# Fitting a minibinder to a Pyrobaculum DNA polymerase beta domain protein

The starting design is a helical minibinder of 79 residues that sits with its third helix across its target, the DNA polymerase beta domain protein region from Pyrobaculum.

Target sequence: MTDVLLKALAQWRELATTVARAVKEVRPDAEVYVVGGAAESRLTVLSDIDIAVVLPEEPSREEAVGIIEEIFRRAEELGLPLYVPVEIHVVGPQGFQKLTRRGKAVKLSG

Starting design: MKYTSKELYDILIKYFEENEITDADKLINELYELAYEYIDDANKLFRLKRYVVAAAVGEIDPEKFKKDALELLRKYKNQ

Modelled complex:
Amino acid sequence: MTDVLLKALAQWRELATTVARAVKEVRPDAEVYVVGGAAESRLTVLSDIDIAVVLPEEPSREEAVGIIEEIFRRAEELGLPLYVPVEIHVVGPQGFQKLTRRGKAVKLSG
Amino acid sequence: MKYTSKELYDILIKYFEENEITDADKLINELYELAYEYIDDANKLFRLKRYVVAAAVGEIDPEKFKKDALELLRKYKNQ
């Protein structure tokens, strides 16, 4: 694996870790996963980092959007740069099953 | 909702193609309101909002911001 690829993976891990920390501060009851291309080890593009935040029960759509906003606000306070390819999906167990139906999810420690 | 998500992205693409951002606070607020109106697109609209903030505070070059914002919007339109 080239030095460039290793550096990209380390930057990714750092960004995901910052987001996971923010999630746990906003919603300690959530589980946090990386999903999509990142979770499937597809390194063909500097693709989006899709973070799934899985609540114990399904949130309303408005509640989910509010939690996304709170998580980003906290992540920015923890040092997450503004200009990053991060998207956050706040779901419950059924929403998570739909989100991961075609791919893998990698749980972030937390 | 007045527009579909696809139409919304077309409107935003045209806006960024034809305009320079002269009032970043107004655009930030509009994107914020759109995220709550287009709830299924909130992730995308909040990301665009963060890019506008980054450009406004000088974190990214305006030409790079315009290029990246348009690329992002075209990606979202085609999803």

At one end of the interface, binder Tyr32, Tyr36, Ile39 and Phe46 lie along a target helix bearing Arg61, Val65 and Glu69. Binder helices 3 and 4 and their connecting loop gather around target Leu82 and Tyr83, while binder Arg47 pairs with target Asp48 and Glu87. All structures and outcomes here are computed predictions, not experimental measurements.

## 1. K44Y and R50W

What happens when two basic residues in binder helix 3 become aromatic?

Result: Predicted affinity is far lower, and the starting design remains the current lead. The mutant cannot be placed reliably on the target. Binder Lys44 only grazes target Glu87, whereas Arg50 rests on target Phe72 and hydrogen-bonds to the Val86 backbone. Losing arginine is plausibly the greater cost, but neither change is isolated.

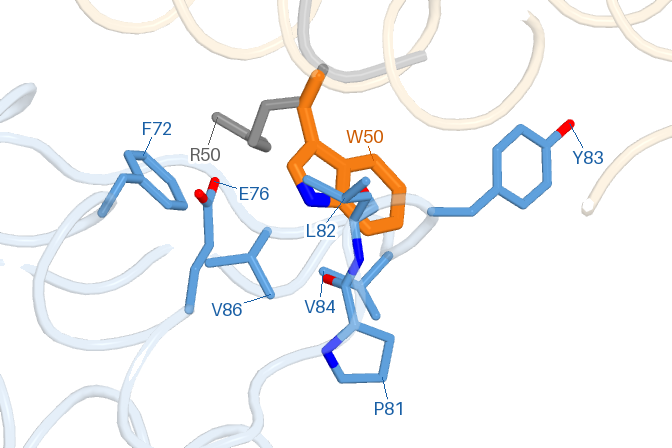
R50W overlaid on the earlier design's pose, with the old side chain gray, the new one orange, and target residues including Phe72, Leu82 and Val86 blue. In every panel, a dashed line is a polar contact in that particular model; only those that persist from model to model count as bonds in the text.

## 2. V53F

How does phenylalanine compare with valine at binder position 53, in helix 3?

Result: The change is predicted to be deleterious. Both side chains touch target Leu82, but other contacts disappear, including the hydrogen bond from binder Tyr36 to target Glu69. The bulky ring may shift the binder without finding a new partner.

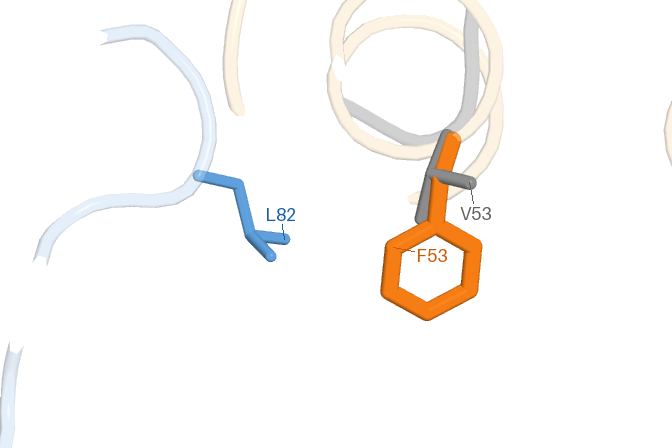
V53F beside target Leu82.

## 3. Y32K

What does lysine do in place of Tyr32 in binder helix 2?

Result: Predicted affinity is higher, making this mutant the current lead. Like tyrosine, lysine lies against target Glu69, but its positive charge adds a salt bridge. That pairing appears to outweigh losses elsewhere, including polar links to target Glu87.

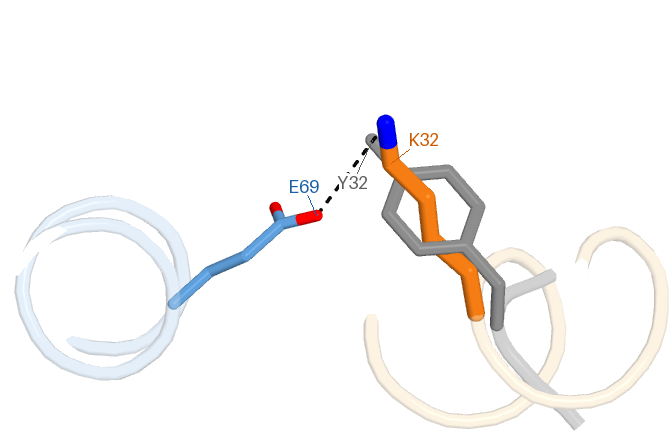
Y32K beside target Glu69.

## 4. I39P and V53A

What follows from proline in the loop before binder helix 3 and alanine within that helix?

Result: The pair is predicted to be beneficial and joins Y32K in the current lead. Of isoleucine's target partners, Arg61, Glu62 and Val65, proline keeps only Arg61. Alanine still reaches target Leu82, and binder Arg47 regains its salt bridge to target Glu87. Proline may stiffen the loop, or alanine may allow a closer fit; their contributions cannot be separated.

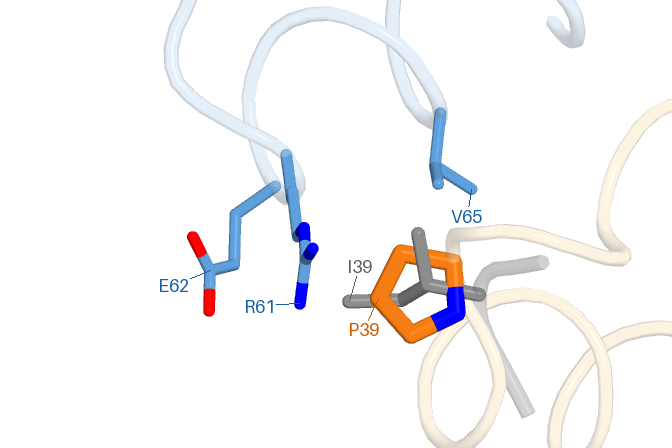
I39P with target Arg61, Glu62 and Val65.

## 5. Y36A and I60R

How does the binder fare with alanine at 36 in helix 2 and arginine at loop position 60?

Result: Predicted affinity is much lower. Binder Tyr36 covers target Val65 and Gly66 and hydrogen-bonds to Glu69, while alanine scarcely reaches Val65. The arginine also gives up isoleucine's contact with target Tyr83, so two separate patches are disturbed.

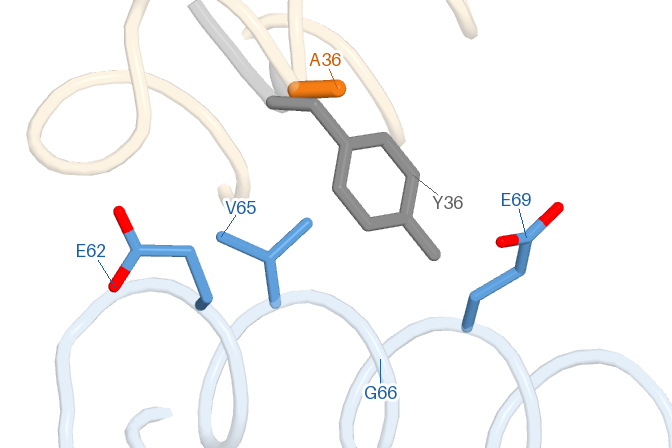
Y36A with target Val65, Gly66 and Glu69.

## 6. I60R

What does I60R do alone?

Result: It is predicted to be deleterious. Here arginine touches and hydrogen-bonds to target Tyr83, yet binder Arg47 loses its hold on target Glu87. The penalty is smaller than for the previous mutant, suggesting that Y36A carries its own cost.

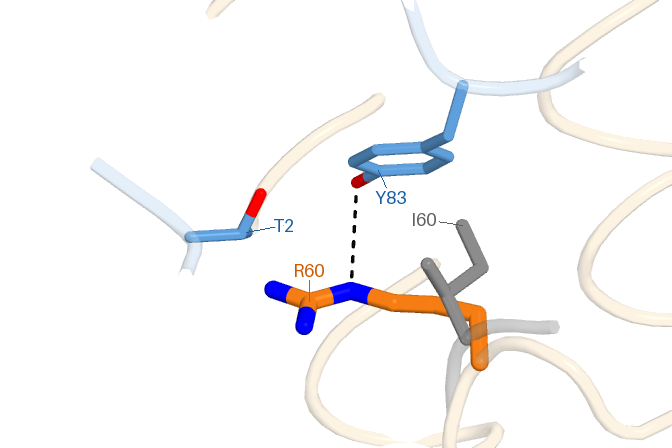
I60R with target Thr2 and Tyr83.

## 7. K32H and Y36N

What is the effect of histidine and asparagine at these positions in binder helix 2?

Result: This mutant has lower predicted affinity. Histidine exchanges lysine's salt bridge to target Glu69 for a hydrogen bond. Asparagine, though polar, seems too short to replace tyrosine's bond to that glutamate, and only brushes target Val65. Either change could be responsible.

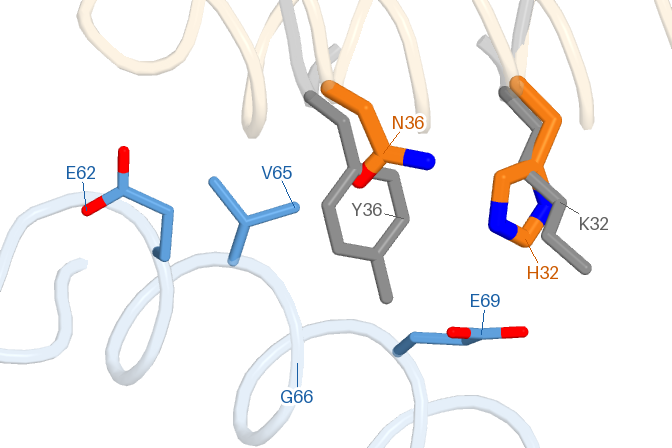
Y36N and K32H with target Val65, Gly66 and Glu69.

## 8. A35M and Y76N

What if a side chain grows in binder helix 2 while another shrinks in helix 4?

Result: Together the changes are predicted to be deleterious. Methionine settles against target Val65, which alanine hardly reaches, but asparagine loses tyrosine's packing and hydrogen bond with target Glu87. Binder Lys75 also parts from target Asp48. A new salt bridge between binder Lys44 and target Glu87 apparently does not compensate.

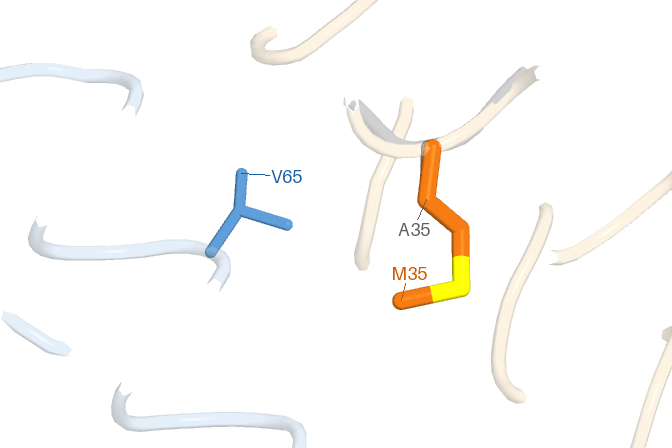
A35M beside target Val65.

## 9. Y36S and P39Q

How do serine at binder position 36 and glutamine at 39 affect the design?

Result: Predicted affinity is lower. Glutamine extends beyond proline's reach to target Glu62 and Val65, but serine keeps none of tyrosine's contacts. The missing ring, a more flexible loop, or both may outweigh the gain.

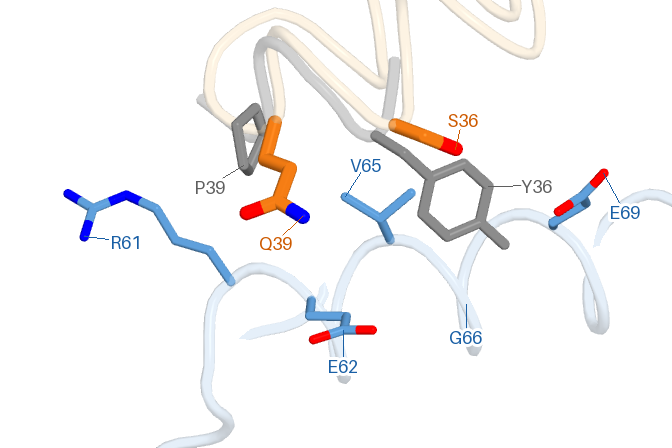
P39Q and Y36S with target Arg61, Glu62, Val65 and Glu69.

## 10. R50W and E59F

What happens when aromatics replace charged residues in binder helix 3 and the following loop?

Result: The combination is predicted to be strongly deleterious. Tryptophan spreads over target Phe72, Arg73, Glu76 and Leu82, but lacks arginine's hydrogen bonds to the target backbone at Leu82 and Val86. Phenylalanine loses glutamate's contact with target Leu82 and its bond to the Tyr83 backbone. This exposed backbone seems to need polar partners.

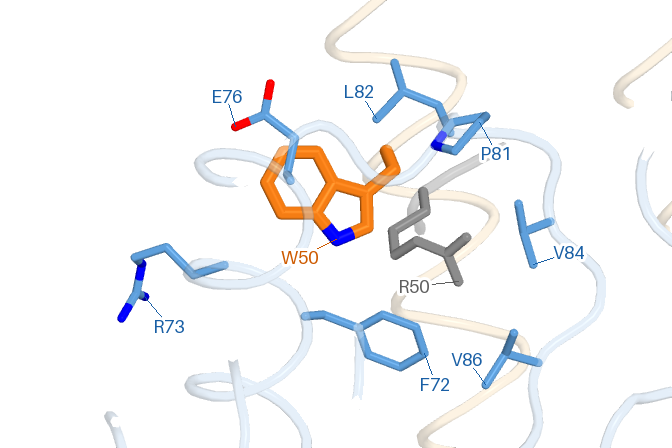
R50W with target Phe72, Arg73, Glu76 and Leu82.

## 11. K44R

Does it matter which basic residue occupies position 44 in binder helix 3?

Result: The swap is predicted to be neutral, and the current lead keeps lysine. Both residues merely skim target Glu87, consistent with a conservative change at the rim of the interface.

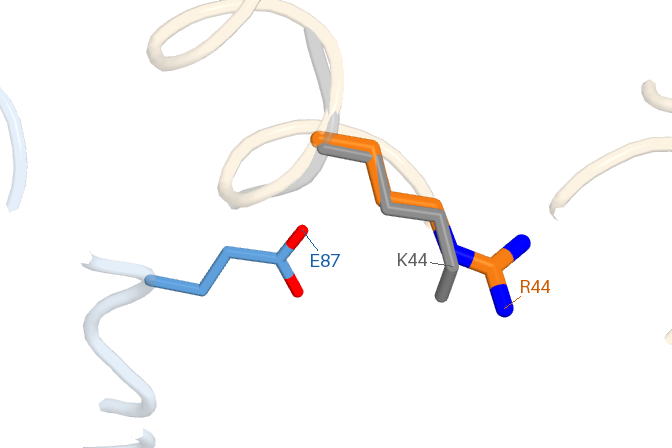
K44R near target Glu87.

## 12. P39F and F46Y

What comes of adding a ring at binder position 39 and a hydroxyl at 46?

Result: Lower predicted affinity follows. Binder Phe39 adds contacts with target Glu62 and Val65. In helix 3, the new tyrosine hydrogen-bonds to target Glu69 but leaves Val65, while binder Tyr36 loses its own bond to that glutamate. The tyrosines may compete, although the loop change could also contribute.

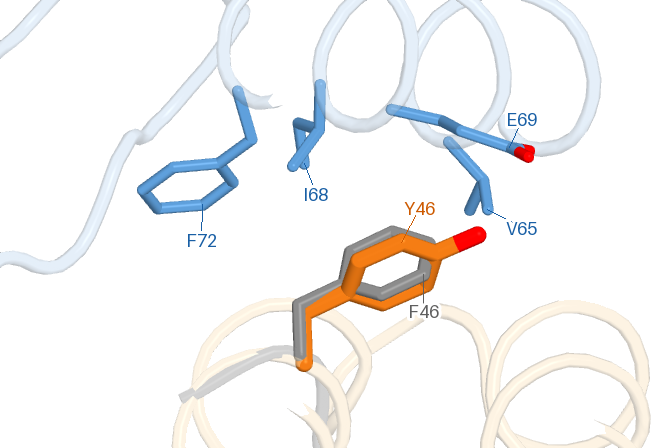
F46Y with target Val65, Ile68, Glu69 and Phe72.

## 13. Y36K and E59A

How does the binder respond to lysine at 36 and alanine at 59?

Result: Predicted affinity is far lower, and no trustworthy bound arrangement emerges. The changes remove the ring covering target Val65 and the carboxylate bonded to the target Tyr83 backbone. Either loss could matter, and a positive charge near target Glu69 does not make up for them.

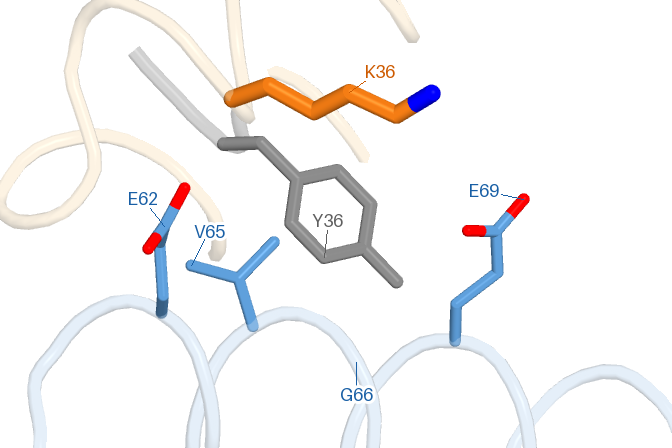
Y36K with target Val65, Gly66 and Glu69.

## 14. A35V and A54F

What happens when alanines in binder helices 2 and 3 become larger hydrophobic residues?

Result: This pair is predicted to be highly deleterious. Valine makes fuller contact with target Val65, while phenylalanine meets the same target residues as alanine, Leu82 and Tyr83. Among other losses, binder Arg47 no longer forms a salt bridge with target Glu87. Extra bulk at either site may unsettle the fit.

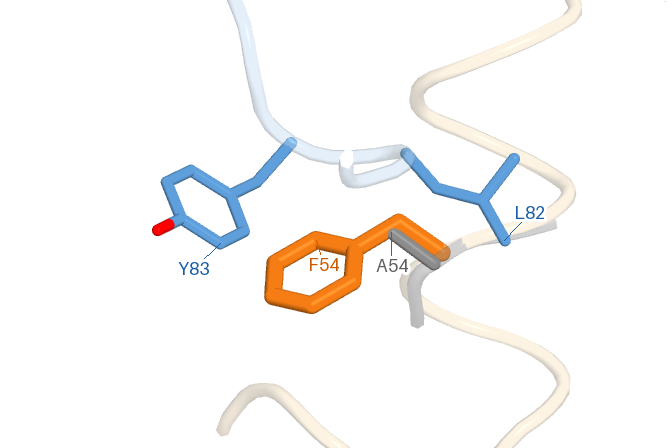
A54F with target Leu82 and Tyr83.

## 15. A54E and V57L

What do glutamate and leucine do near the end of binder helix 3?

Result: Predicted affinity is much lower. Glutamate keeps alanine's contact with target Leu82 but loses Tyr83, and leucine lacks even valine's faint touch on target Leu82. Binder Arg47 also disengages from target Glu87. Charge against a hydrophobic patch is a plausible cause, though A54E is not tested alone.

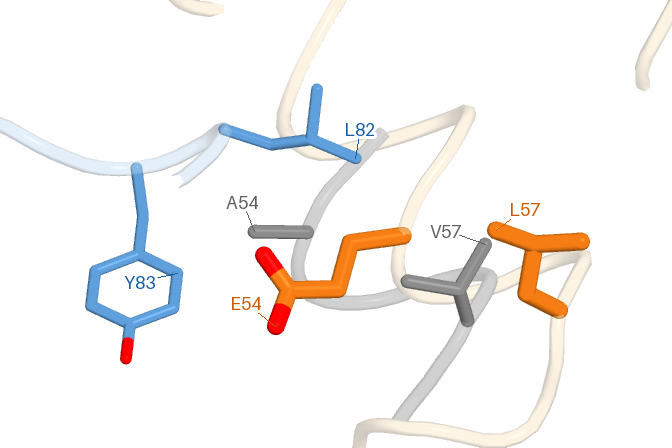
A54E and V57L with target Leu82 and Tyr83.

## 16. D40E and F46R

How does a longer acid at binder loop position 40 combine with arginine at 46?

Result: The changes are predicted to be severely deleterious, and the mutant's placement is uncertain. In the current lead, Asp40 pairs with target Arg61, and Phe46 nestles among target Val65, Ile68, Glu69 and Phe72. Burying arginine in this largely nonpolar site looks more disruptive than lengthening the acid, but that is an inference.

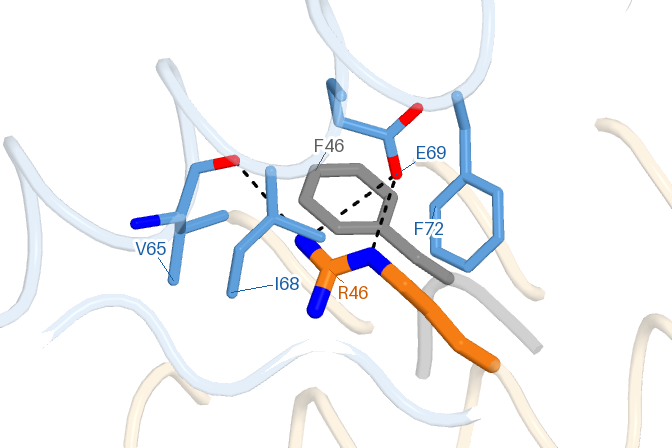
F46R with target Val65, Ile68, Glu69 and Phe72.

## 17. A35R

What is the effect of arginine at position 35 in binder helix 2?

Result: Predicted affinity is far lower. Like alanine, arginine only grazes target Val65, and it brushes Glu69 without forming a salt bridge. Binder Lys32 and Tyr36 both lose some packing, suggesting that it crowds its neighbours.

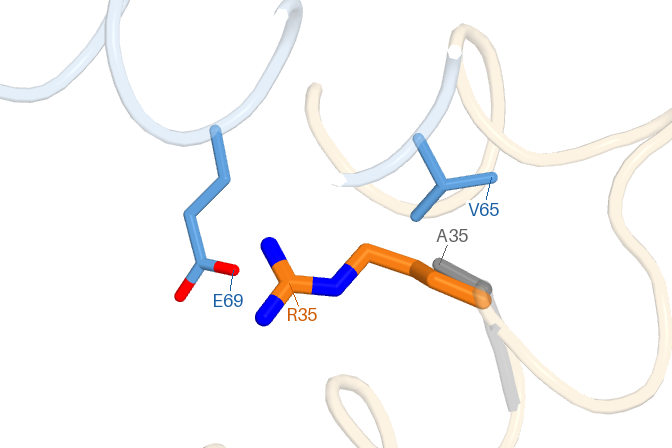
A35R with target Val65 and Glu69.

## 18. S5T and A69I

What do threonine in binder helix 1 and isoleucine in helix 4 do?

Result: They are jointly predicted to be beneficial, and the mutant becomes the current lead. Neither position has a lasting target contact before or after. Binder Arg50 trades a hydrogen bond to the target backbone at Val86 for one at Pro81, but the contacts do not explain the improvement.

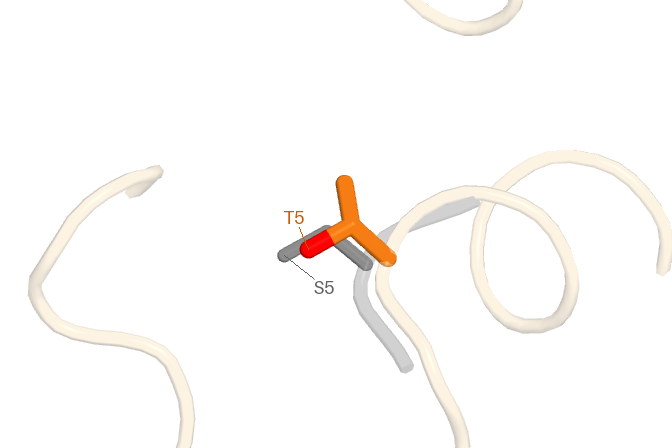
S5T, with no target residue close enough to draw.

## What the target wants

The best design carries S5T, Y32K, I39P, V53A and A69I. Its predicted affinity is far higher than that of the start, and its interface is modelled with confidence.

Final design: MKYTTKELYDILIKYFEENEITDADKLINELKELAYEYPDDANKLFRLKRYVAAAAVGEIDPEKFKKDILELLRKYKNQ

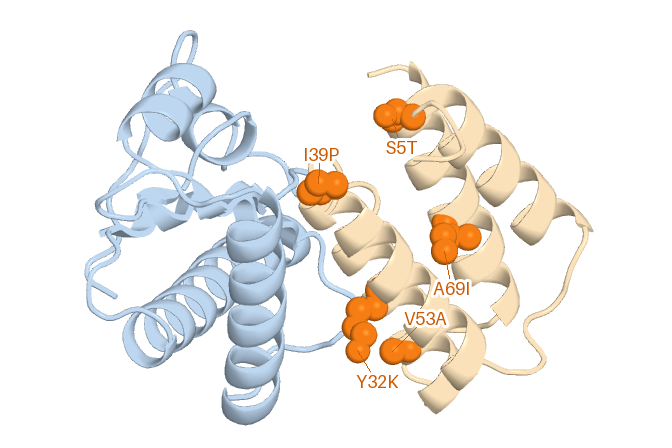
The final complex, with the target pale blue, the binder pale orange and side chains that differ from the start as orange spheres.

Along the target helix, the predictions favor binder Lys32 paired with target Glu69, tyrosine at binder position 36 for both packing and hydrogen bonding, and phenylalanine at 46 for the nonpolar site. Binder Asp40 and Pro39 meet target Arg61.

Around target Leu82 and Tyr83, they favor small side chains at binder positions 53 and 54, hydrophobic Ile60, and Arg50 and Glu59 as partners for the target backbone. Binder Arg47, Lys75 and Tyr76 supply positive charge and hydrogen bonding to the acidic patch of target Asp48 and Glu87.

The predictions disfavor shortening binder Tyr36 or Tyr76, adding bulk at 53 or 54, placing charge at 35, 46, 54 or 60, and exchanging polar contacts with the target backbone for aromatic rings. Many of these preferences rest on paired changes; those at binder positions 32, 35, 53 and 60 have direct support from single changes.